The target is a PqqD family protein from an unclassified Sphingomonas.

Target sequence: MNDMTLDDGSMIARNEALVAAQVGDQAMLMDLDSGAMFQLNRTGARIWELVETPCTLADLIAALERGFPGGGDTLRDDVVAFVAQMRETGLLEISA

Starting binder: MPKFEISKSYFDTGYPEDYEIEIEELDEPGGPYRVLVKDKNGKVKNEFFLDENVDPEEFAEAVYLLLEIYKKKN

Folding the sequences together gives this model.
Amino acid sequence: MNDMTLDDGSMIARNEALVAAQVGDQAMLMDLDSGAMFQLNRTGARIWELVETPCTLADLIAALERGFPGGGDTLRDDVVAFVAQMRETGLLEISA
Amino acid sequence: MPKFEISKSYFDTGYPEDYEIEIEELDEPGGPYRVLVKDKNGKVKNEFFLDENVDPEEFAEAVYLLLEIYKKKN
């Protein structure tokens, strides 16, 4: 069975082909290889900021808990799902 | 409870070298804006729907910046 689950030690990094511009508290990104453009809302843009240098999933979640202290017990699941979506769309690379 | 959102758009037939960026106020109560990238014939090549607290001119400038970076690389 193929294990595609993120864990706390997973290393999360930006795809180097992306460039970004901040718009208010949002971000606009562009993949310079494909020409695809992405719009991140305030919380998504925060994740993008936090992975400016590679970090582990655990470190990312801890930083978001500090920024969104009312996130409750669903924050981890929401972050894991969104990071997986960012990987699937080509914004992030993830390695063990 | 934070909700994380991403939307993707893509130029279907390649990036137009000559383009115009247009800000359009949507015809709804509380009228949000959208930003359009059009080719020289007026065909919409990409569009972005803005949240109500986003400055549409700041957004259009960001789109312009990113498109010019892409253009210079390619």

All structures and binding changes described here are computational predictions, not experimental observations.

What happens if the binder changes K to R at position 8, S to D at 9 and F to W at 49? Computed binding goes down. These strand residues keep their roles: position 8 lies against target F38, 9 pairs with the backbone of target M37, and 49 grazes target Q39. With only small shifts elsewhere, the contacts leave the drop unexplained.

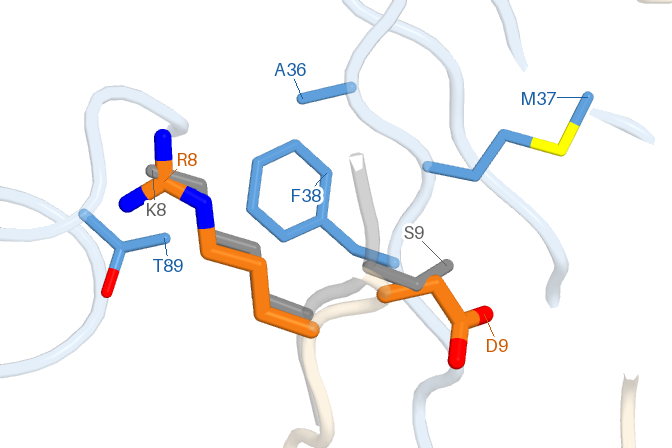
K to R at 8 and S to D at 9, with old side chains gray, new ones orange, and target A36, M37, F38 and T89 blue. Each close-up shows one of several predicted models, with close polar atoms joined by dashes; the text counts only contacts that most of the models share.

How does the binder's helix take E to M at position 58, L to V at 65 and Y to R at 70? The modelled interface deteriorates. M58 loses a hydrogen bond to target G24 and V65 withdraws from target A21, although R70 adds hydrogen bonds to the backbone of target L32 and D33. Looser helix packing may outweigh that gain.

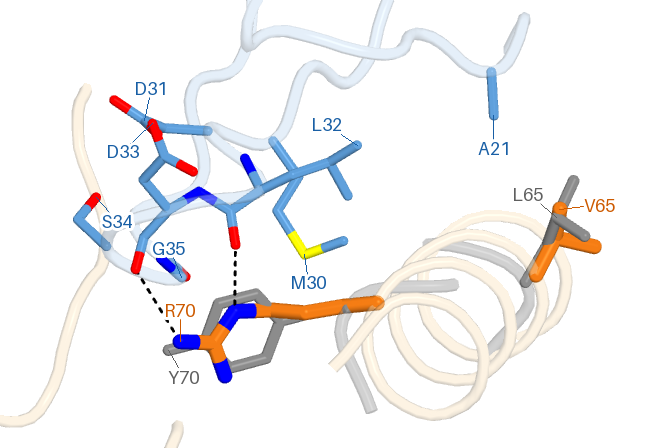
Y to R at 70 and L to V at 65, near target A21, M30, L32 and D33.

What about E to T at position 5, S to R at 7, K to Y at 8 and K to V at 73? Predicted affinity decreases. The strand pairing survives, and T5 adds a hydrogen bond to target N41. Valine at 73, however, cannot keep lysine's salt bridge to target D33 or its hydrogen bond to target L32, which may contribute.

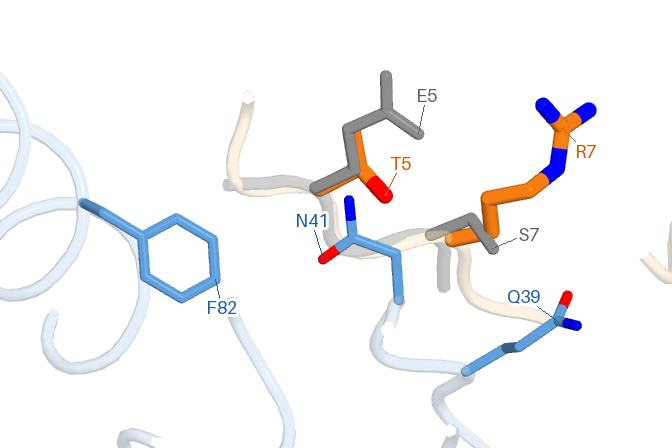
E to T at 5 and S to R at 7, beside target Q39, N41 and F82.

What comes of I to M at position 6, S to I at 7, F to P at 11 and G to L at 31? Computed binding goes up, and this variant replaces the starting design as the current lead. The longer, flexible M6 stays against target F38, L40, F82 and L91 while also reaching T89. Binder loop residues P11 and Y15 settle onto target G35, I7 keeps the backbone pairing, and L31 makes no lasting contact. Fuller packing and a stiffer loop are both plausible causes.

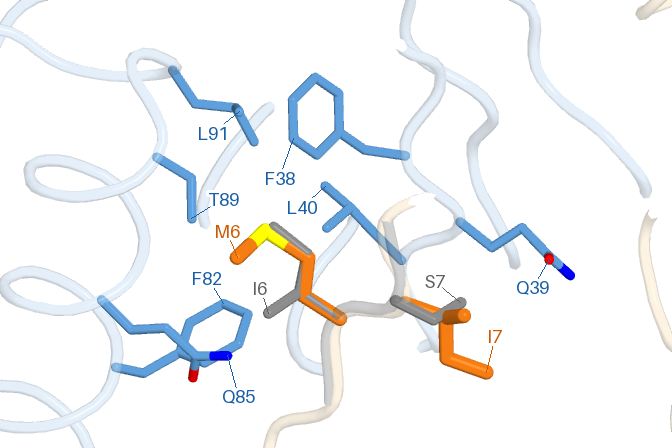
I to M at 6 and S to I at 7, among target F38, L40, F82, T89 and L91.

How does the current lead respond to P to K at position 2, M to L at 6, I to A at 7 and S to I at 9? The set is predicted to destabilize the complex. The binder's strand slips by one residue, so K8 and Y10 take over pairing with target Q39 and M37. L6 leaves much of the hydrophobic patch and K2 loses target T43, suggesting a poorer fit in this register.

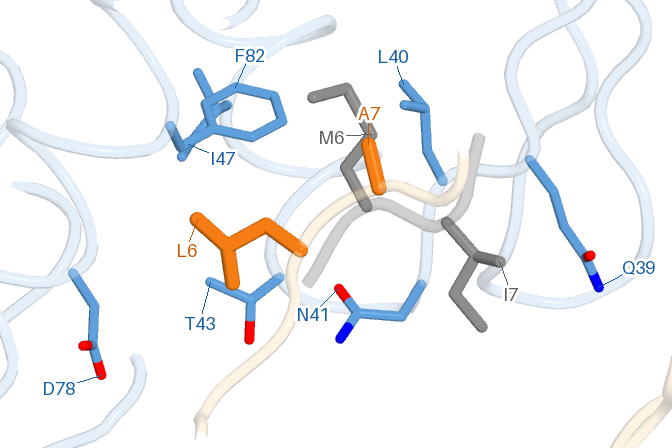
M to L at 6 and I to A at 7 near target N41, T43 and F82, with the old binder overlaid on the new pose.

Do E to H at position 5, E to K at 58 and F to Y at 59 matter? They are predicted to be harmless but bring no gain, so the current lead stays. H5 keeps the bonds to target N41, which use the binder's backbone. On the helix, Y59's hydroxyl allows a hydrogen bond to target Q39, while K58 gives up the one to target G24.

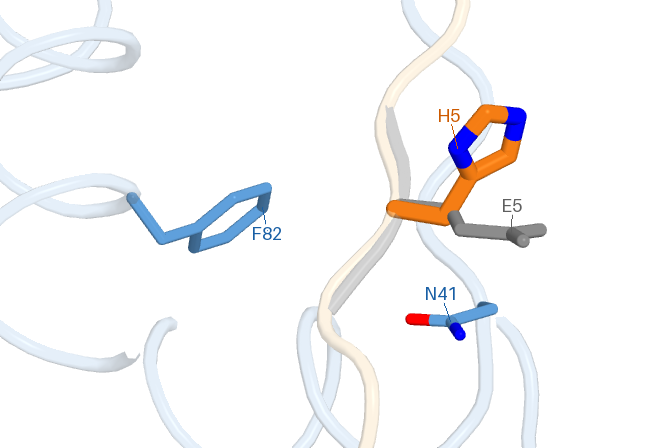
E to H at 5, with target N41 and F82.

What follows from M to V at position 6, F to M at 49, L to Y at 66 and Y to F at 70? Predicted affinity decreases sharply. The short V6 no longer reaches target T89 or L91. Y66 gains hydrogen bonds to the backbone of target A20 and A21, and F70 holds its place, but binder P11, Y15 and F48 lose contacts. An underfilled patch at 6 and extra bulk at 66 could each be costly.

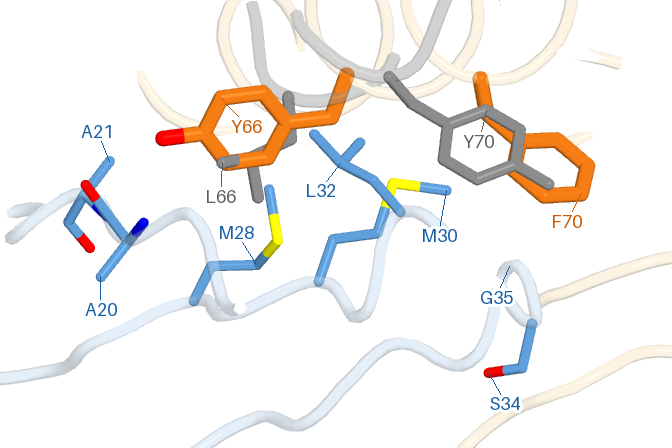
L to Y at 66 and Y to F at 70, against target A20, A21, M28, M30 and L32.

And E to S at position 5, F to L at 59 and Y to R at 70? Computed binding holds about level, and the variant is set aside. S5 preserves the backbone bonds to target N41, while the smaller L59 loses target Q39. R70 again bonds to the backbone of target L32 and D33, perhaps offsetting contacts that its binder neighbours I69 and N74 lose.

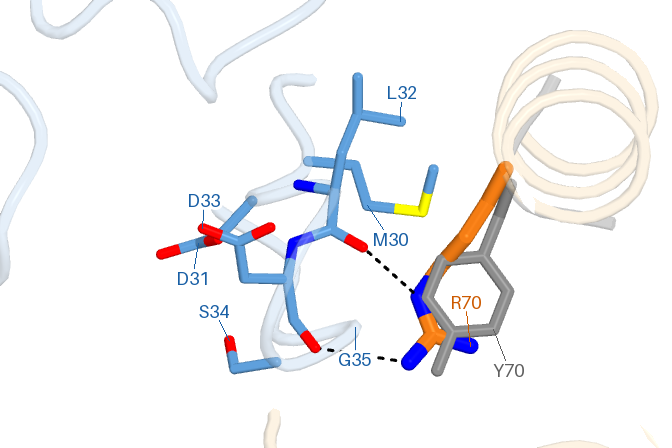
Y to R at 70, beside target M30, L32, D33 and G35.

What is the effect of K to R at position 8, E to L at 58 and A to W at 62? The modelled interface deteriorates badly. R8 still rests on target F38, and L58 keeps target V23 without bonding to G24. W62 presses on target A21 and V23, which alanine only brushed, while binder P11, Y15 and L66 lose contacts. The large ring may displace the binder, though it is not tested alone.

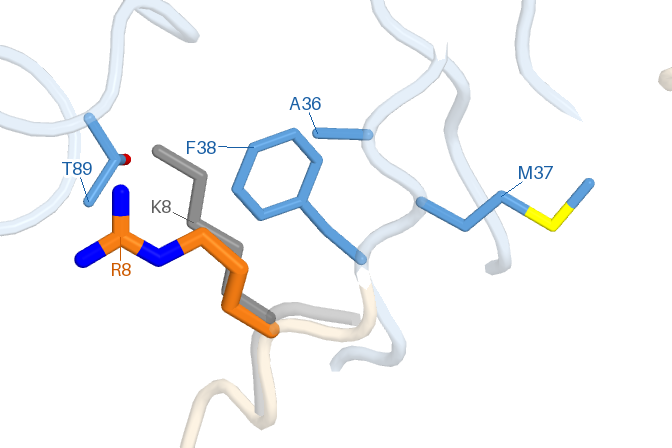
K to R at 8, near target A36, M37, F38 and T89.

How do F to M at position 4, D to P at 55 and L to A at 67 fare? The combination is predicted to be harmful. M4 stays in the pocket around target I47, V79 and F82 but loses L75, and A67 retreats from target M37. P55 skims target V23 and G24 as binder E58 lets go of them. Reduced hydrophobic packing is a likely cost.

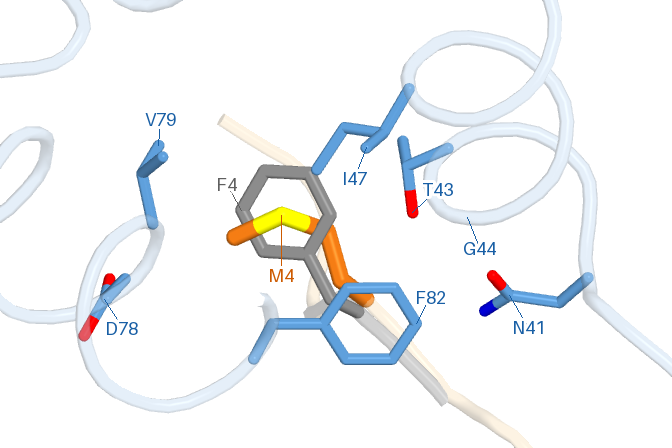
F to M at 4, among target T43, I47, D78, V79 and F82.

What do K to R at position 3, P to R at 11 and E to A at 58 bring? Predicted affinity is essentially unchanged, and the current lead stands. R3 bonds to target N41 and T43 through its backbone, just as lysine did. R11 leaves target G35 and A58 loses the bond to target G24, so those contacts appear dispensable here.

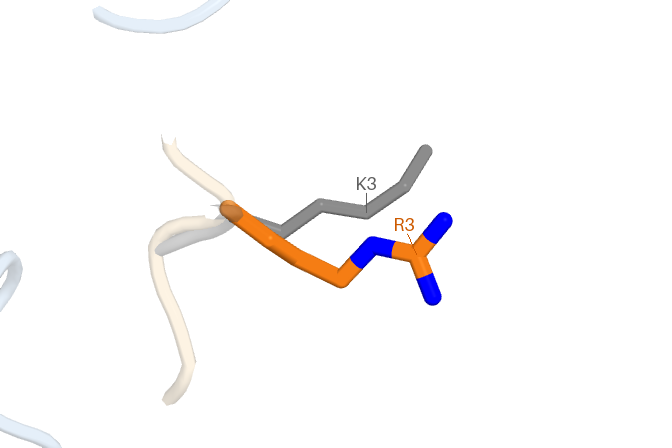
K to R at 3, with no target residue close enough to draw.

What if the replacements are S to N at position 9, Y to P at 10 and E to K at 61? The modelled interface improves, and this variant becomes the current lead. N9 retains the strand pairing, while its longer amide side chain lies against target M37 and hydrogen-bonds to target Q39. P10 largely yields target A36 to binder P11, and K61 has no lasting contact. Proline may shape the loop so that N9 fits, but their effects are not separated.

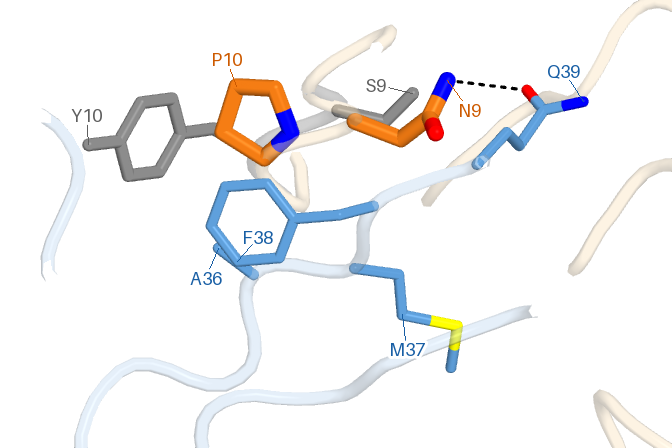
S to N at 9 and Y to P at 10, alongside target A36, M37, F38 and Q39.

Where do P to E at position 2, P to K at 10 and Y to M at 70 take the design? Computed binding goes down. E2 gains a salt bridge to target R42, and M70 touches the same residues as tyrosine did. Binder N9, however, loses its side-chain hold on target M37 and Q39, consistent with a supporting role for P10.

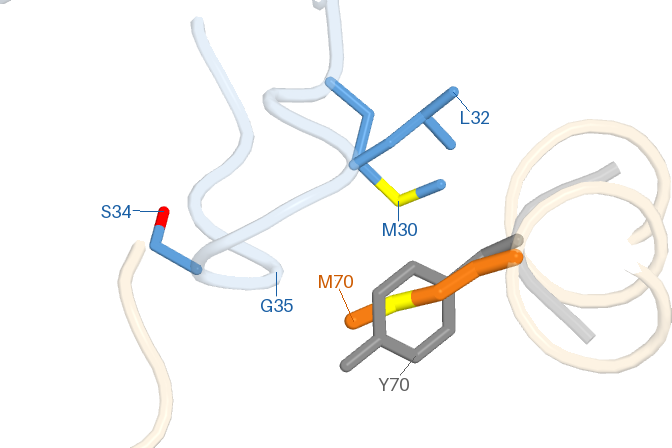
Y to M at 70, near target M30, L32, S34 and G35.

How about D to K at position 12, T to D at 13 and L to I at 67? These are predicted to stabilize the complex and join the current lead. Neither loop position contacts the target steadily, before or after, and I67 meets target M37 as leucine did. Elsewhere, binder P2, V54 and Y70 gain contact with target F68, Q26 and S34, respectively. The effect may be indirect, since the replaced residues' contacts do not explain it.

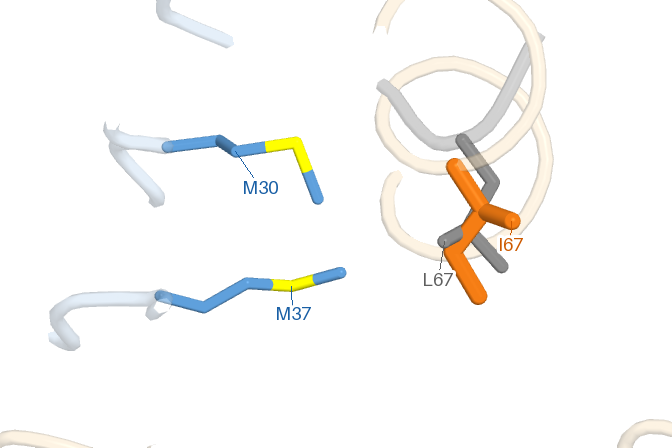
L to I at 67, with target M30 and M37.

What results from E to R at position 5, P to H at 10 and F to L at 59? Predicted affinity decreases. R5 keeps its bonds to target N41, H10 leans on target A36, and L59 loses target Q39. Binder N9 again sheds its side-chain contacts. Since L59 was tolerated in an earlier combination, losing P10 is the likelier cause.

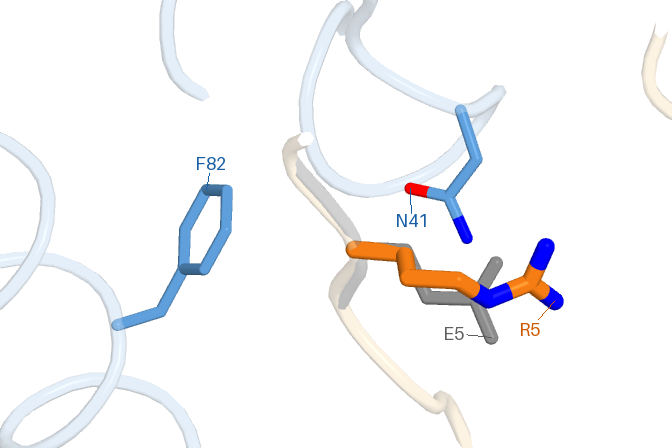
E to R at 5, near target N41 and F82.

Does anything shift with L to T at position 50, D to Q at 51 and N to Q at 74? Computed binding stays about the same, and the replacements are not kept. T50 gives up only a glancing contact with target Q39. Q51 trades a hydrogen bond to target Q26 for packing, and Q74, still an amide, keeps its bond to target L32.

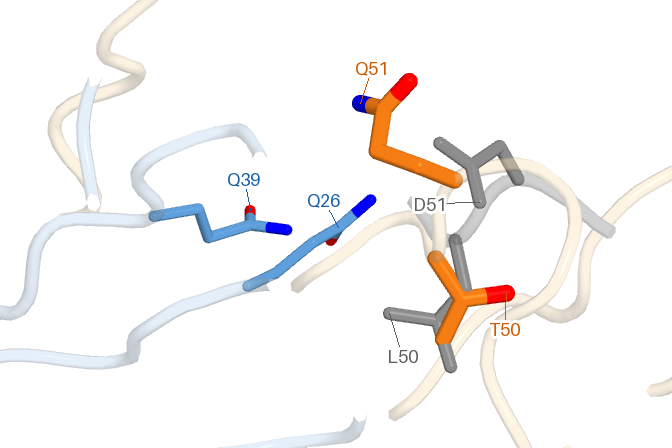
D to Q at 51 and L to T at 50, beside target Q26 and Q39.

What happens with M to I at position 6, I to A at 7 and Y to F at 15? The variant is predicted to be very harmful. I6 loses target M86, which methionine reaches in the current lead, while A7 keeps the backbone pairing. F15 gains target M37 but lacks the hydroxyl that bonded to target G35. Either loss, or alanine's weaker preference for strands, could contribute.

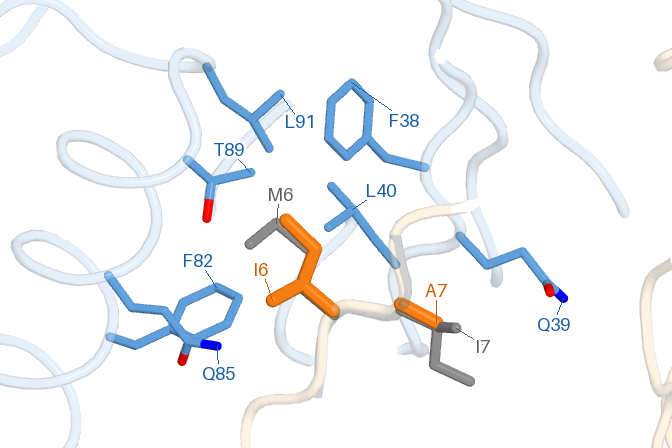
M to I at 6 and I to A at 7, among target F38, Q39, L40, F82 and L91.

The best design overall is the variant that introduces K12, D13 and I67, and it also carries M6, I7, N9, P10, P11, L31 and K61. Its computed binding is far better than the starting design's, and its interface is predicted with confidence.

Final binder: MPKFEMIKNPPKDGYPEDYEIEIEELDEPGLPYRVLVKDKNGKVKNEFFLDENVDPEEFAKAVYLLIEIYKKKN

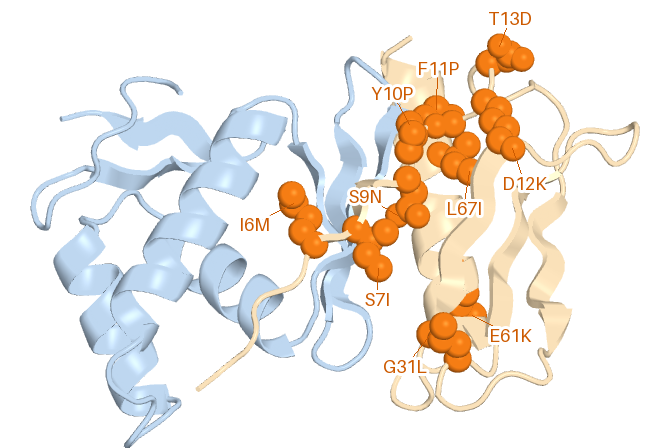
The final complex, with the target pale blue, the binder pale orange and side chains that differ from the start as orange spheres.

The predictions favor a binder that pairs its backbone at positions 5, 7 and 9 with target N41, Q39 and M37, anchored by large hydrophobic side chains. Binder F4 fills the pocket around target I47, L75 and F82, and flexible M6 spans the patch from target F38 to T89. An amide at 9, proline at 10 and tyrosine at 15 appear to secure the strand's end and the following loop. Binder F48, F59, L66, I67 and Y70 supply aromatic and aliphatic cover for a second surface around target V23, M28, M30, L32 and M37.

Binder positions 3, 5 and 58 look more permissive, and extra hydrogen bonds or salt bridges do not by themselves ensure better predicted binding. Because the replacements come in groups, the warnings are inferences too: avoid shrinking the side chains at 4, 6, 7 or 67, adding large rings at 62 or 66, removing the proline beside N9, or shifting the strand's register.